# Shaping a nanobody against a tyrosine recombinase

The target was a tyrosine recombinase from Gammaproteobacteria.

Target sequence: MTDLHTDVERYLRYLSVERQLSPITLLNYQRQLEAIINFASENGLQSWQQCDVTMVRNFAVRSRRKGLGAASLALRLSALRSFFDWLVSQNELKANPAKGVSVPKAPRHLPKKHRTSMI

Starting nanobody, numbered sequentially along the chain: QVQLQESGGGLVQPGGSLRLSCAASGFTIRDYTMYWVRQAPEKGLEWVSTIMARIDVKYYKDSVKGRFTVSRDNAKNTLYLQMNSLKPEDAAQYYCAALRFEGDIDIYYRGQGTQVTVSS

Co-folded model of the target and the binder:
Amino acid sequence: MTDLHTDVERYLRYLSVERQLSPITLLNYQRQLEAIINFASENGLQSWQQCDVTMVRNFAVRSRRKGLGAASLALRLSALRSFFDWLVSQNELKANPAKGVSVPKAPRHLPKKHRTSMI
Amino acid sequence: QVQLQESGGGLVQPGGSLRLSCAASGFTIRDYTMYWVRQAPEKGLEWVSTIMARIDVKYYKDSVKGRFTVSRDNAKNTLYLQMNSLKPEDAAQYYCAALRFEGDIDIYYRGQGTQVTVSS
């Protein structure tokens, strides 16, 4: 059974080696994917095969509640869709659970976000 | 308590070599994207090298490619920078830094640095 980090590590290596993404772009993918690993782990997932569309929607709703802006969440969902598409291409998922998941409406109060730039 | 401790700096002639170490305590470097950055006197902080969290994908500033090699030893929880063919423009205070994402929070640490001096 592959843990959640193992598949993400394989995907990030694929992006680096075969797609030759820049360090900044790769770091941004890592940021987005670490967020869903954290959510999936809190919900008891041991593999990505256990992730369904309801879980991805709940992740999106929770992200908005925690103050992630709509544009930032759209980027995060795009990164997640690309990861799940890759797992499908590897015959490790039958369908992409993030396909068609949209950004939910903004909460009234949004906490400020903080980001560190190193590259 | 979290700490990054750089060592291995010193005085070297042009063309010489140094190996910097950055020993980490209080966290596991495998889970962090690790950086080497440097600062020359009266200059801003300059990025030198990156090794990505959990994978060994490495990046280098163009001016050090082929001369510098970043690596880590997860068993010793230590980051390294092998610096070969050193030039006067490489003289700087060298810092290691660590970055991890935990949900929507960035966790960042930086060491106190080690001095590299290149003189003829």
């Amino acid at each position: 059974m592959t843990d959640l980090h193992t598949d993400v590590e394989r995907y990030l290596r694929y992006l680096s080696v075969e797609r030759q993404l820049s360090p900044i772009t790769l770091l941004n993918y890592q940021r987005q994917l670490e967020a869903i690993i954290n959510f999936a782990s809190e919900n008891g997932l041991q593999s990505w095969q256990q992730c369904d569309v309801t879980m991805v929607r709940n992740f999106a709703v929770r992200s908005r509640r925690k103050g992630l802006g709509a544009a930032s969440l759209a980027l995060r969902l795009s990164a997640l869709r690309s990861f799940f598409d890759w797992l499908v291409s590897q015959n490790e998922l039958k369908a992409n659970p993030a396909k068609g998941v949209s950004v939910p409406k903004a909460p009234r109060h949004l906490p400020k976000k903080h980001r560190t730039s190193m590259i | 308590q979290v700490q990054l401790q750089e060592s291995g700096g010193g005085l070297v002639q042009p063309g010489g070599s140094l190996r910097l170490s950055c020993a980490a305590s209080g966290f596991t470097i495998r889970d962090y994207t690790m950086y080497w950055v440097r600062q020359a006197p009266e200059k801003g902080l300059e990025w030198v090298s990156t090794i990505m969290a959990r994978i060994d994908v490495k990046y280098y500033k163009d001016s050090v490619k082929g001369r510098f090699t970043v690596s880590r030893d997860n068993a010793k929880n230590t980051l390294y920078l092998q610096m070969n063919s050193l030039k006067p423009e490489d003289a700087a205070q060298y810092y290691c830094a660590a970055l991890r994402f935990e949900g929507d929070i960035d966790i960042y640490y930086r060491g106190q640095g080690t001095q590299v001096t290149v003189s003829s």

Nothing here was measured at the bench; every structure and outcome was computed.

## The CDR3 aspartate and target R31

The D106E variant was predicted to be highly detrimental to binding. In the starting binder, D106 of CDR3 formed a salt bridge with R31 on a target helix; with glutamate there, the complex could not be modelled reliably. The swap kept the charge but added a methylene group, which suggested that reach mattered in this design.

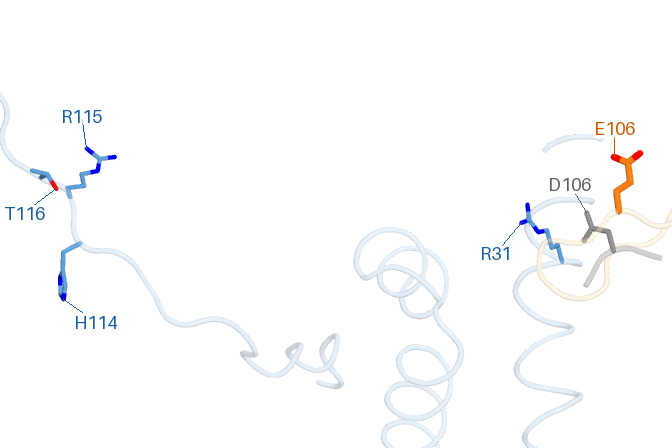
The D106E swap, with the old side chain in gray, the new one in orange, and target R31, H114, R115 and T116 in blue. Only one of the repeated predictions is pictured each time, with dashes for its possible hydrogen bonds; some don't hold up in repeat predictions, and the text doesn't count them.

Putting D106G into the starting binder was expected to make binding far weaker. No dependable binding position emerged. Glycine has no carboxylate to offer target R31 and also loosens the backbone, and either could have contributed.

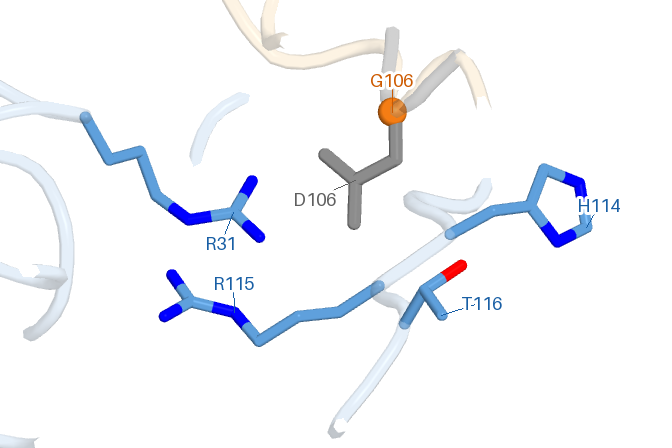
The D106G variant laid onto the earlier design's pose, near target R31, H114, R115 and T116.

## CDR1 beside target L27 and Q30

Benchmarked against the starting design, the T33L variant ranked far lower for predicted binding. Binder T33 in CDR1 had rested against target L27 and hydrogen-bonded to target Q30. Leucine is larger and lacks a polar group for that bond, a plausible reason why the variant's placement became uncertain.

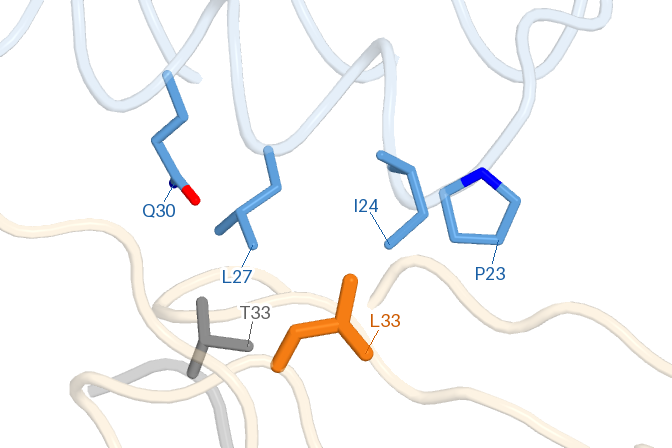
The T33L swap with target P23, I24, L27 and Q30.

The computed verdict on T33Y was strongly unfavorable. Again there was no trustworthy complex to inspect. Tyrosine has a hydroxyl, as threonine does, but carries it beyond a bulky ring, probably too far out to serve target Q30.

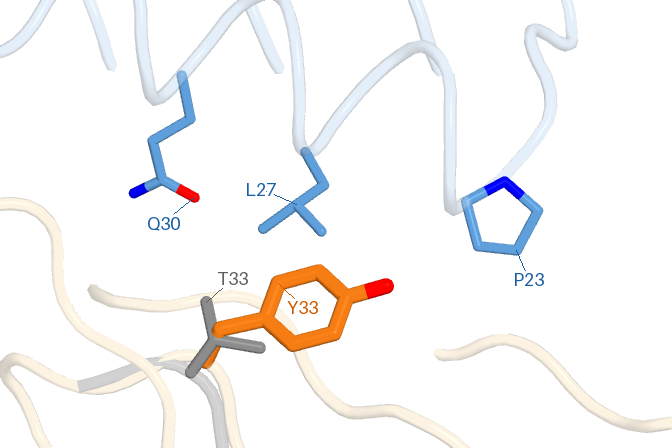
The T33Y swap with target P23, L27 and Q30.

## CDR2 along the target helices

Introducing I55L was predicted to weaken binding. Binder I55 in CDR2 lay against target E9, L12 and R13, whereas leucine kept E9 and L12 but lost R13. The two side chains are isomers, so the branch close to isoleucine's backbone appeared to fit this helical surface better.

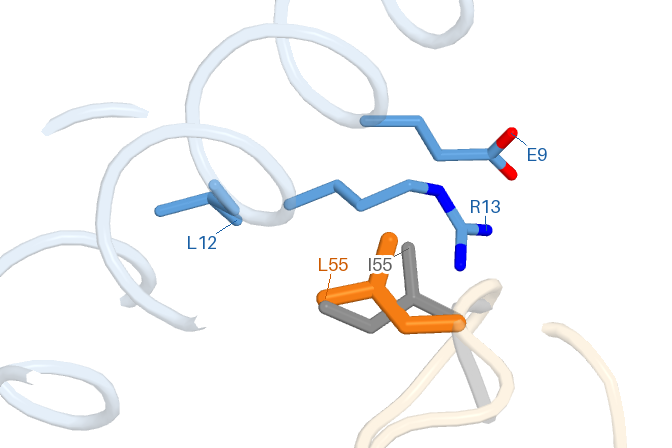
The I55L swap with target E9, L12 and R13.

Compared with the starting design, A53H ranked much lower for modelled binding. Binder A53 in CDR2 had hydrogen-bonded to target Q30 through its backbone. Histidine could in principle do the same, so crowding by its ring was a likely problem, although the variant's structure was too uncertain to confirm this.

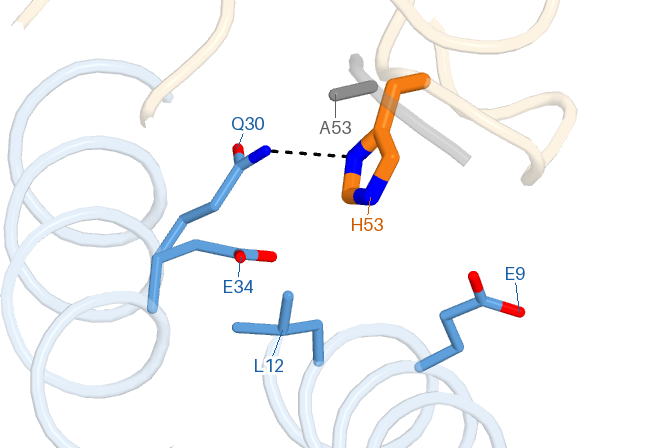
The A53H swap with target E9, L12, Q30 and E34.

## The base and aromatic center of CDR3

The A97R variant was judged inconsequential for predicted binding. Binder A97, at the base of CDR3, had no consistent contact with the target, and arginine only grazed the target's terminal I119. Binder F101 gained contact with target Q30, but without evident benefit, and the swap was not kept.

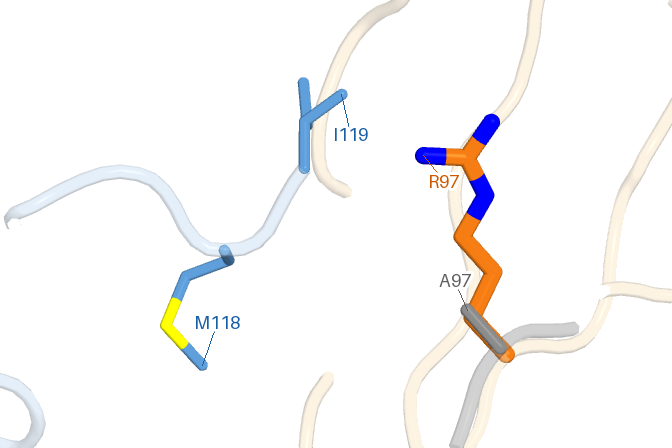
The A97R swap with target M118 and I119.

Adding F101V to the binder was expected to loosen binding greatly. The CDR3 phenylalanine had lain against target L27 and R31, while the valine variant found no convincing position. An aromatic ring can cover both a leucine and the hydrocarbon stem of an arginine; valine was presumably too small to do so.

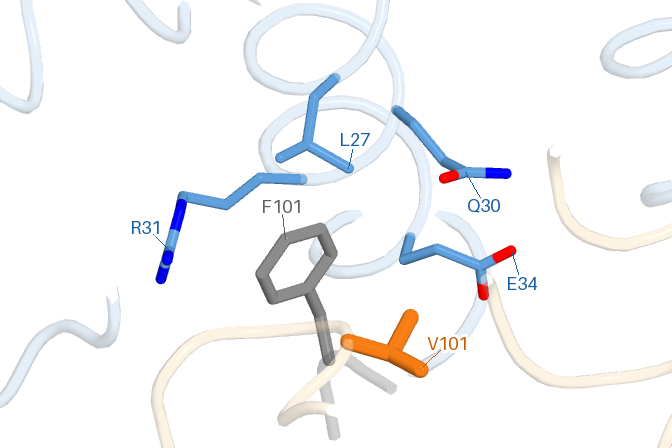
The F101V variant laid onto the earlier design's pose, with target L27, Q30, R31 and E34.

Set against the starting design, F101D also ranked far lower for predicted binding. Aspartate might have paired with target R31, but no reliable complex resulted. Together with the valine variant, this suggested that the site needed a broad nonpolar surface. The starting sequence remained the best design so far.

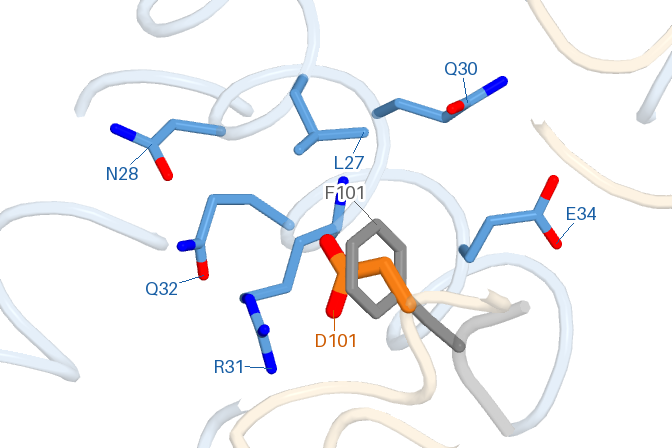
The F101D variant laid onto the earlier design's pose, with target residues including L27, Q30, R31 and E34.

## CDR2 at target L26 and L27

The M52F variant was predicted to be beneficial and became the best design so far. Methionine at this CDR2 position had contacted target L26 and L27; phenylalanine kept both and reached P23 as well. A flat, rigid ring probably covered this hydrophobic patch more fully than a flexible chain.

Other contacts shifted too. Binder I55 gained a backbone hydrogen bond to target R13, binder Y59 bonded to the backbone of target L21, and binder F101 met target Q30, while binder A53 lost its bond to Q30. Some of the benefit may therefore have come from a resettled interface.

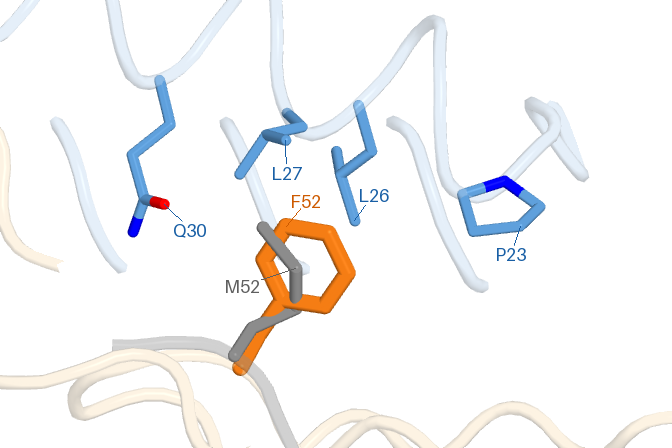
The M52F swap with target P23, L26, L27 and Q30.

## Polar contacts of CDR3 and CDR1

Adding G103D to the M52F design was expected to leave binding about the same. Binder G103 in CDR3 had only brushed target E34, A35 and N38. Aspartate formed a salt bridge with target K66 but sat near the negatively charged target E42, and binder I55 lost its backbone bond to target R13. Gains and costs apparently cancelled, and glycine stayed.

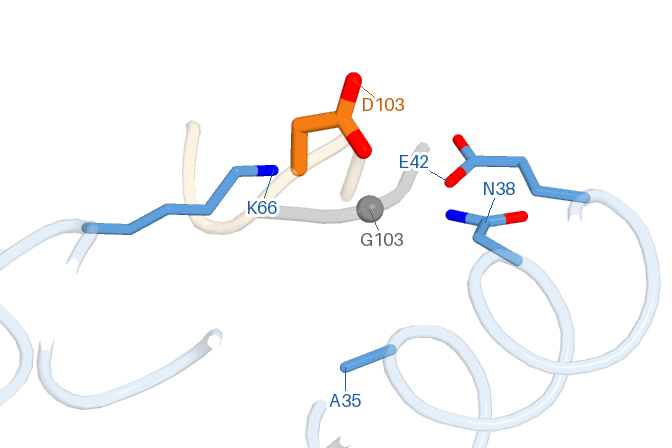
The G103D swap with target A35, N38, E42 and K66.

Benchmarked against the best design so far, T33N ranked higher for predicted binding and was carried forward. Both threonine and asparagine hydrogen-bonded to target Q30. Elsewhere, binder F52 gained contact with Q30, and binder R54 no longer lay against target H5. Unlike the leucine and tyrosine tried on the starting design, asparagine is compact and polar, which may have preserved the bond while letting F52 settle closer.

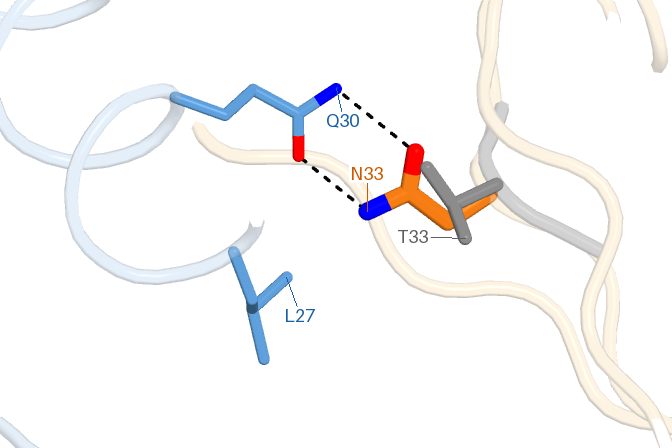
The T33N swap with target L27 and Q30.

## The CDR2 rings around target P23

On the T33N/M52F design, Y59A was computed to be detrimental. Binder Y59 had hydrogen-bonded to target S16 and the backbone of L21, while resting on target S22, P23 and L26. Alanine retained only P23. Binder F52 also lost target Q30, and binder I55 its backbone bond to target R13. A new salt bridge from binder D104 to target K66 evidently could not make up for the missing ring and hydroxyl.

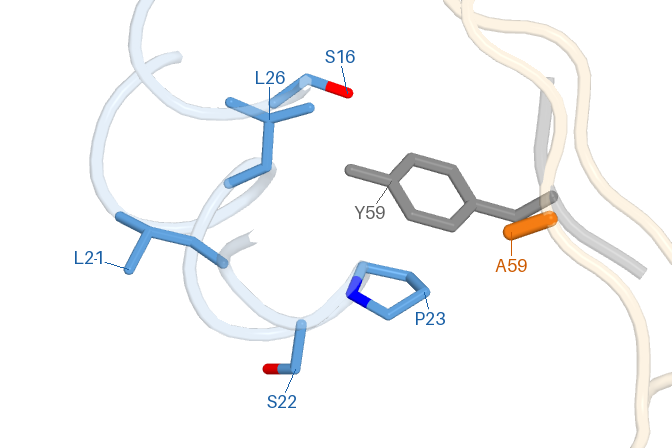
The Y59A swap with target S16, L21, S22, P23 and L26.

Introducing F52P was predicted to make binding weaker. The binder's ring had covered target L26, L27 and Q30, but proline reached only L26. Binder I55 again lost its bond to target R13, and binder Y59 slipped off target S22. Proline was probably too short for the patch, and its constrained backbone may have disturbed CDR2.

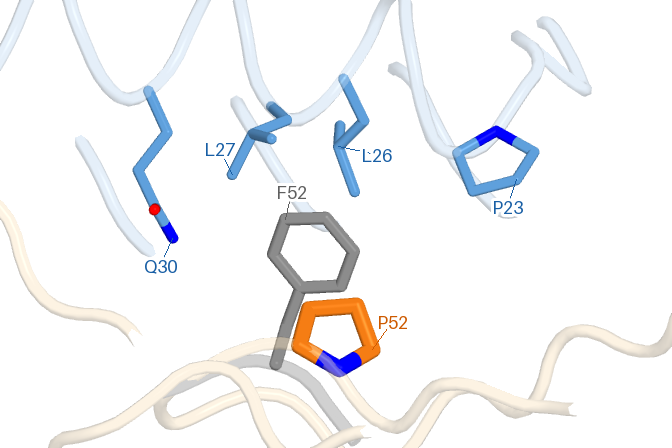
The F52P swap with target P23, L26, L27 and Q30.

## The acidic residues of CDR3

Compared with T33N/M52F, still the best design so far, D106E ranked about equally for predicted binding and was not kept. The binder's salt bridge to target R31 dwindled to a glancing contact. The same swap had been very damaging in the starting design, so the improved CDR1 and CDR2 contacts may have made the binder less dependent on this bridge.

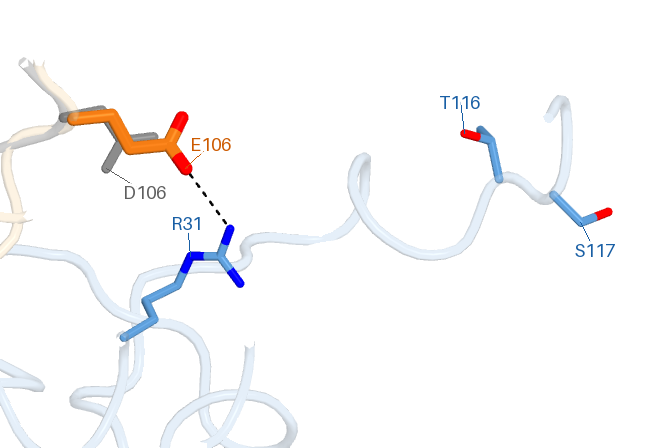
The D106E swap with target R31, T116 and S117.

The predicted verdict on E102I was favorable, and the swap joined the best design so far. Binder E102 had no lasting contact with the target, and isoleucine merely skimmed target N38, so direct contact explained little. Binder D104 gained a salt bridge to target K66, while binder Y59 lost contact with target S22. Removing a negative charge may have helped this acidic loop settle.

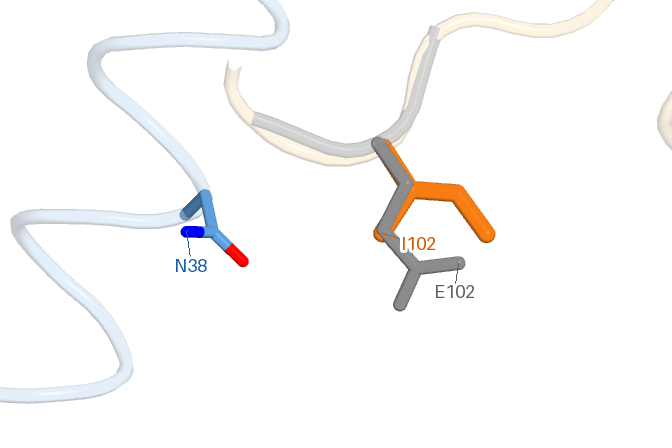
The E102I swap with target N38.

## Position 52 and the hydrophobic patch

Applying the reversion F52M to T33N/M52F/E102I was expected to weaken binding. Phenylalanine spanned target P23, L26, L27 and Q30, whereas methionine held only L26. This supported the inference that the ring's wider coverage mattered, and F52 was retained.

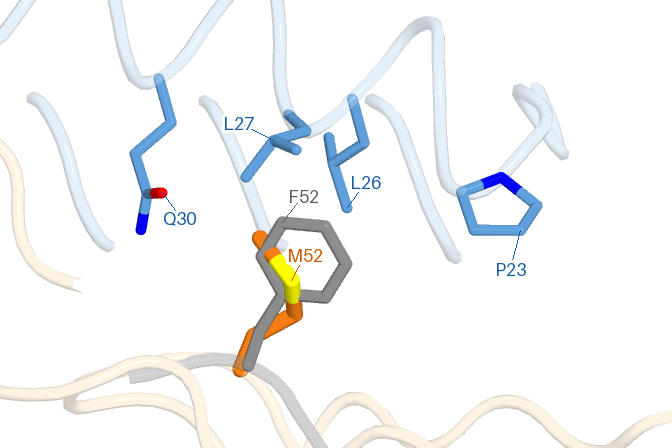
The F52M swap with target P23, L26, L27 and Q30.

## The whole interface

The best design overall was T33N/M52F/E102I. It ranked far above the start for predicted binding, and its interface was modelled with confidence.

Final sequence: QVQLQESGGGLVQPGGSLRLSCAASGFTIRDYNMYWVRQAPEKGLEWVSTIFARIDVKYYKDSVKGRFTVSRDNAKNTLYLQMNSLKPEDAAQYYCAALRFIGDIDIYYRGQGTQVTVSS

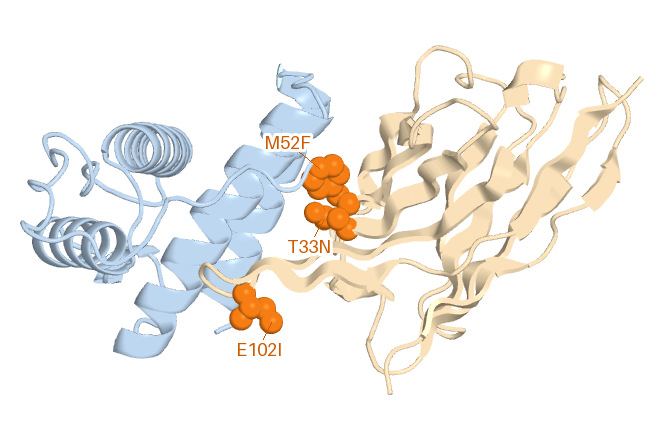
The final complex, with the target in pale blue, the binder in pale orange, and the T33N/M52F/E102I side chains as orange spheres.

The predictions favored a binder that covered the target helix from P23 to E34 with aromatic rings: phenylalanines at binder positions 52 and 101, and a tyrosine at 59 that also hydrogen-bonded to target S16 and L21. They preferred a compact polar residue at binder 33, asparagine being the best tried, to engage target Q30. Isoleucine suited binder 55 beside target E9, L12 and R13, and outperformed glutamate at binder 102.

Salt bridges flanked this core, joining binder R54 to target E9, binder D104 to target K66 and R76, and binder D106 to target R31. Of these binder positions, only 106 was varied, and aspartate was the safest choice. Binder W47, V57 and L99 added nonpolar contacts whose importance went untested.

The predictions disfavored bulky residues at binder 33 and 53, leucine at 55, glycine at 106, and loss of the ring at 52, 59 or 101. New charges at the margins, at binder 97 and 103, brought no predicted gain.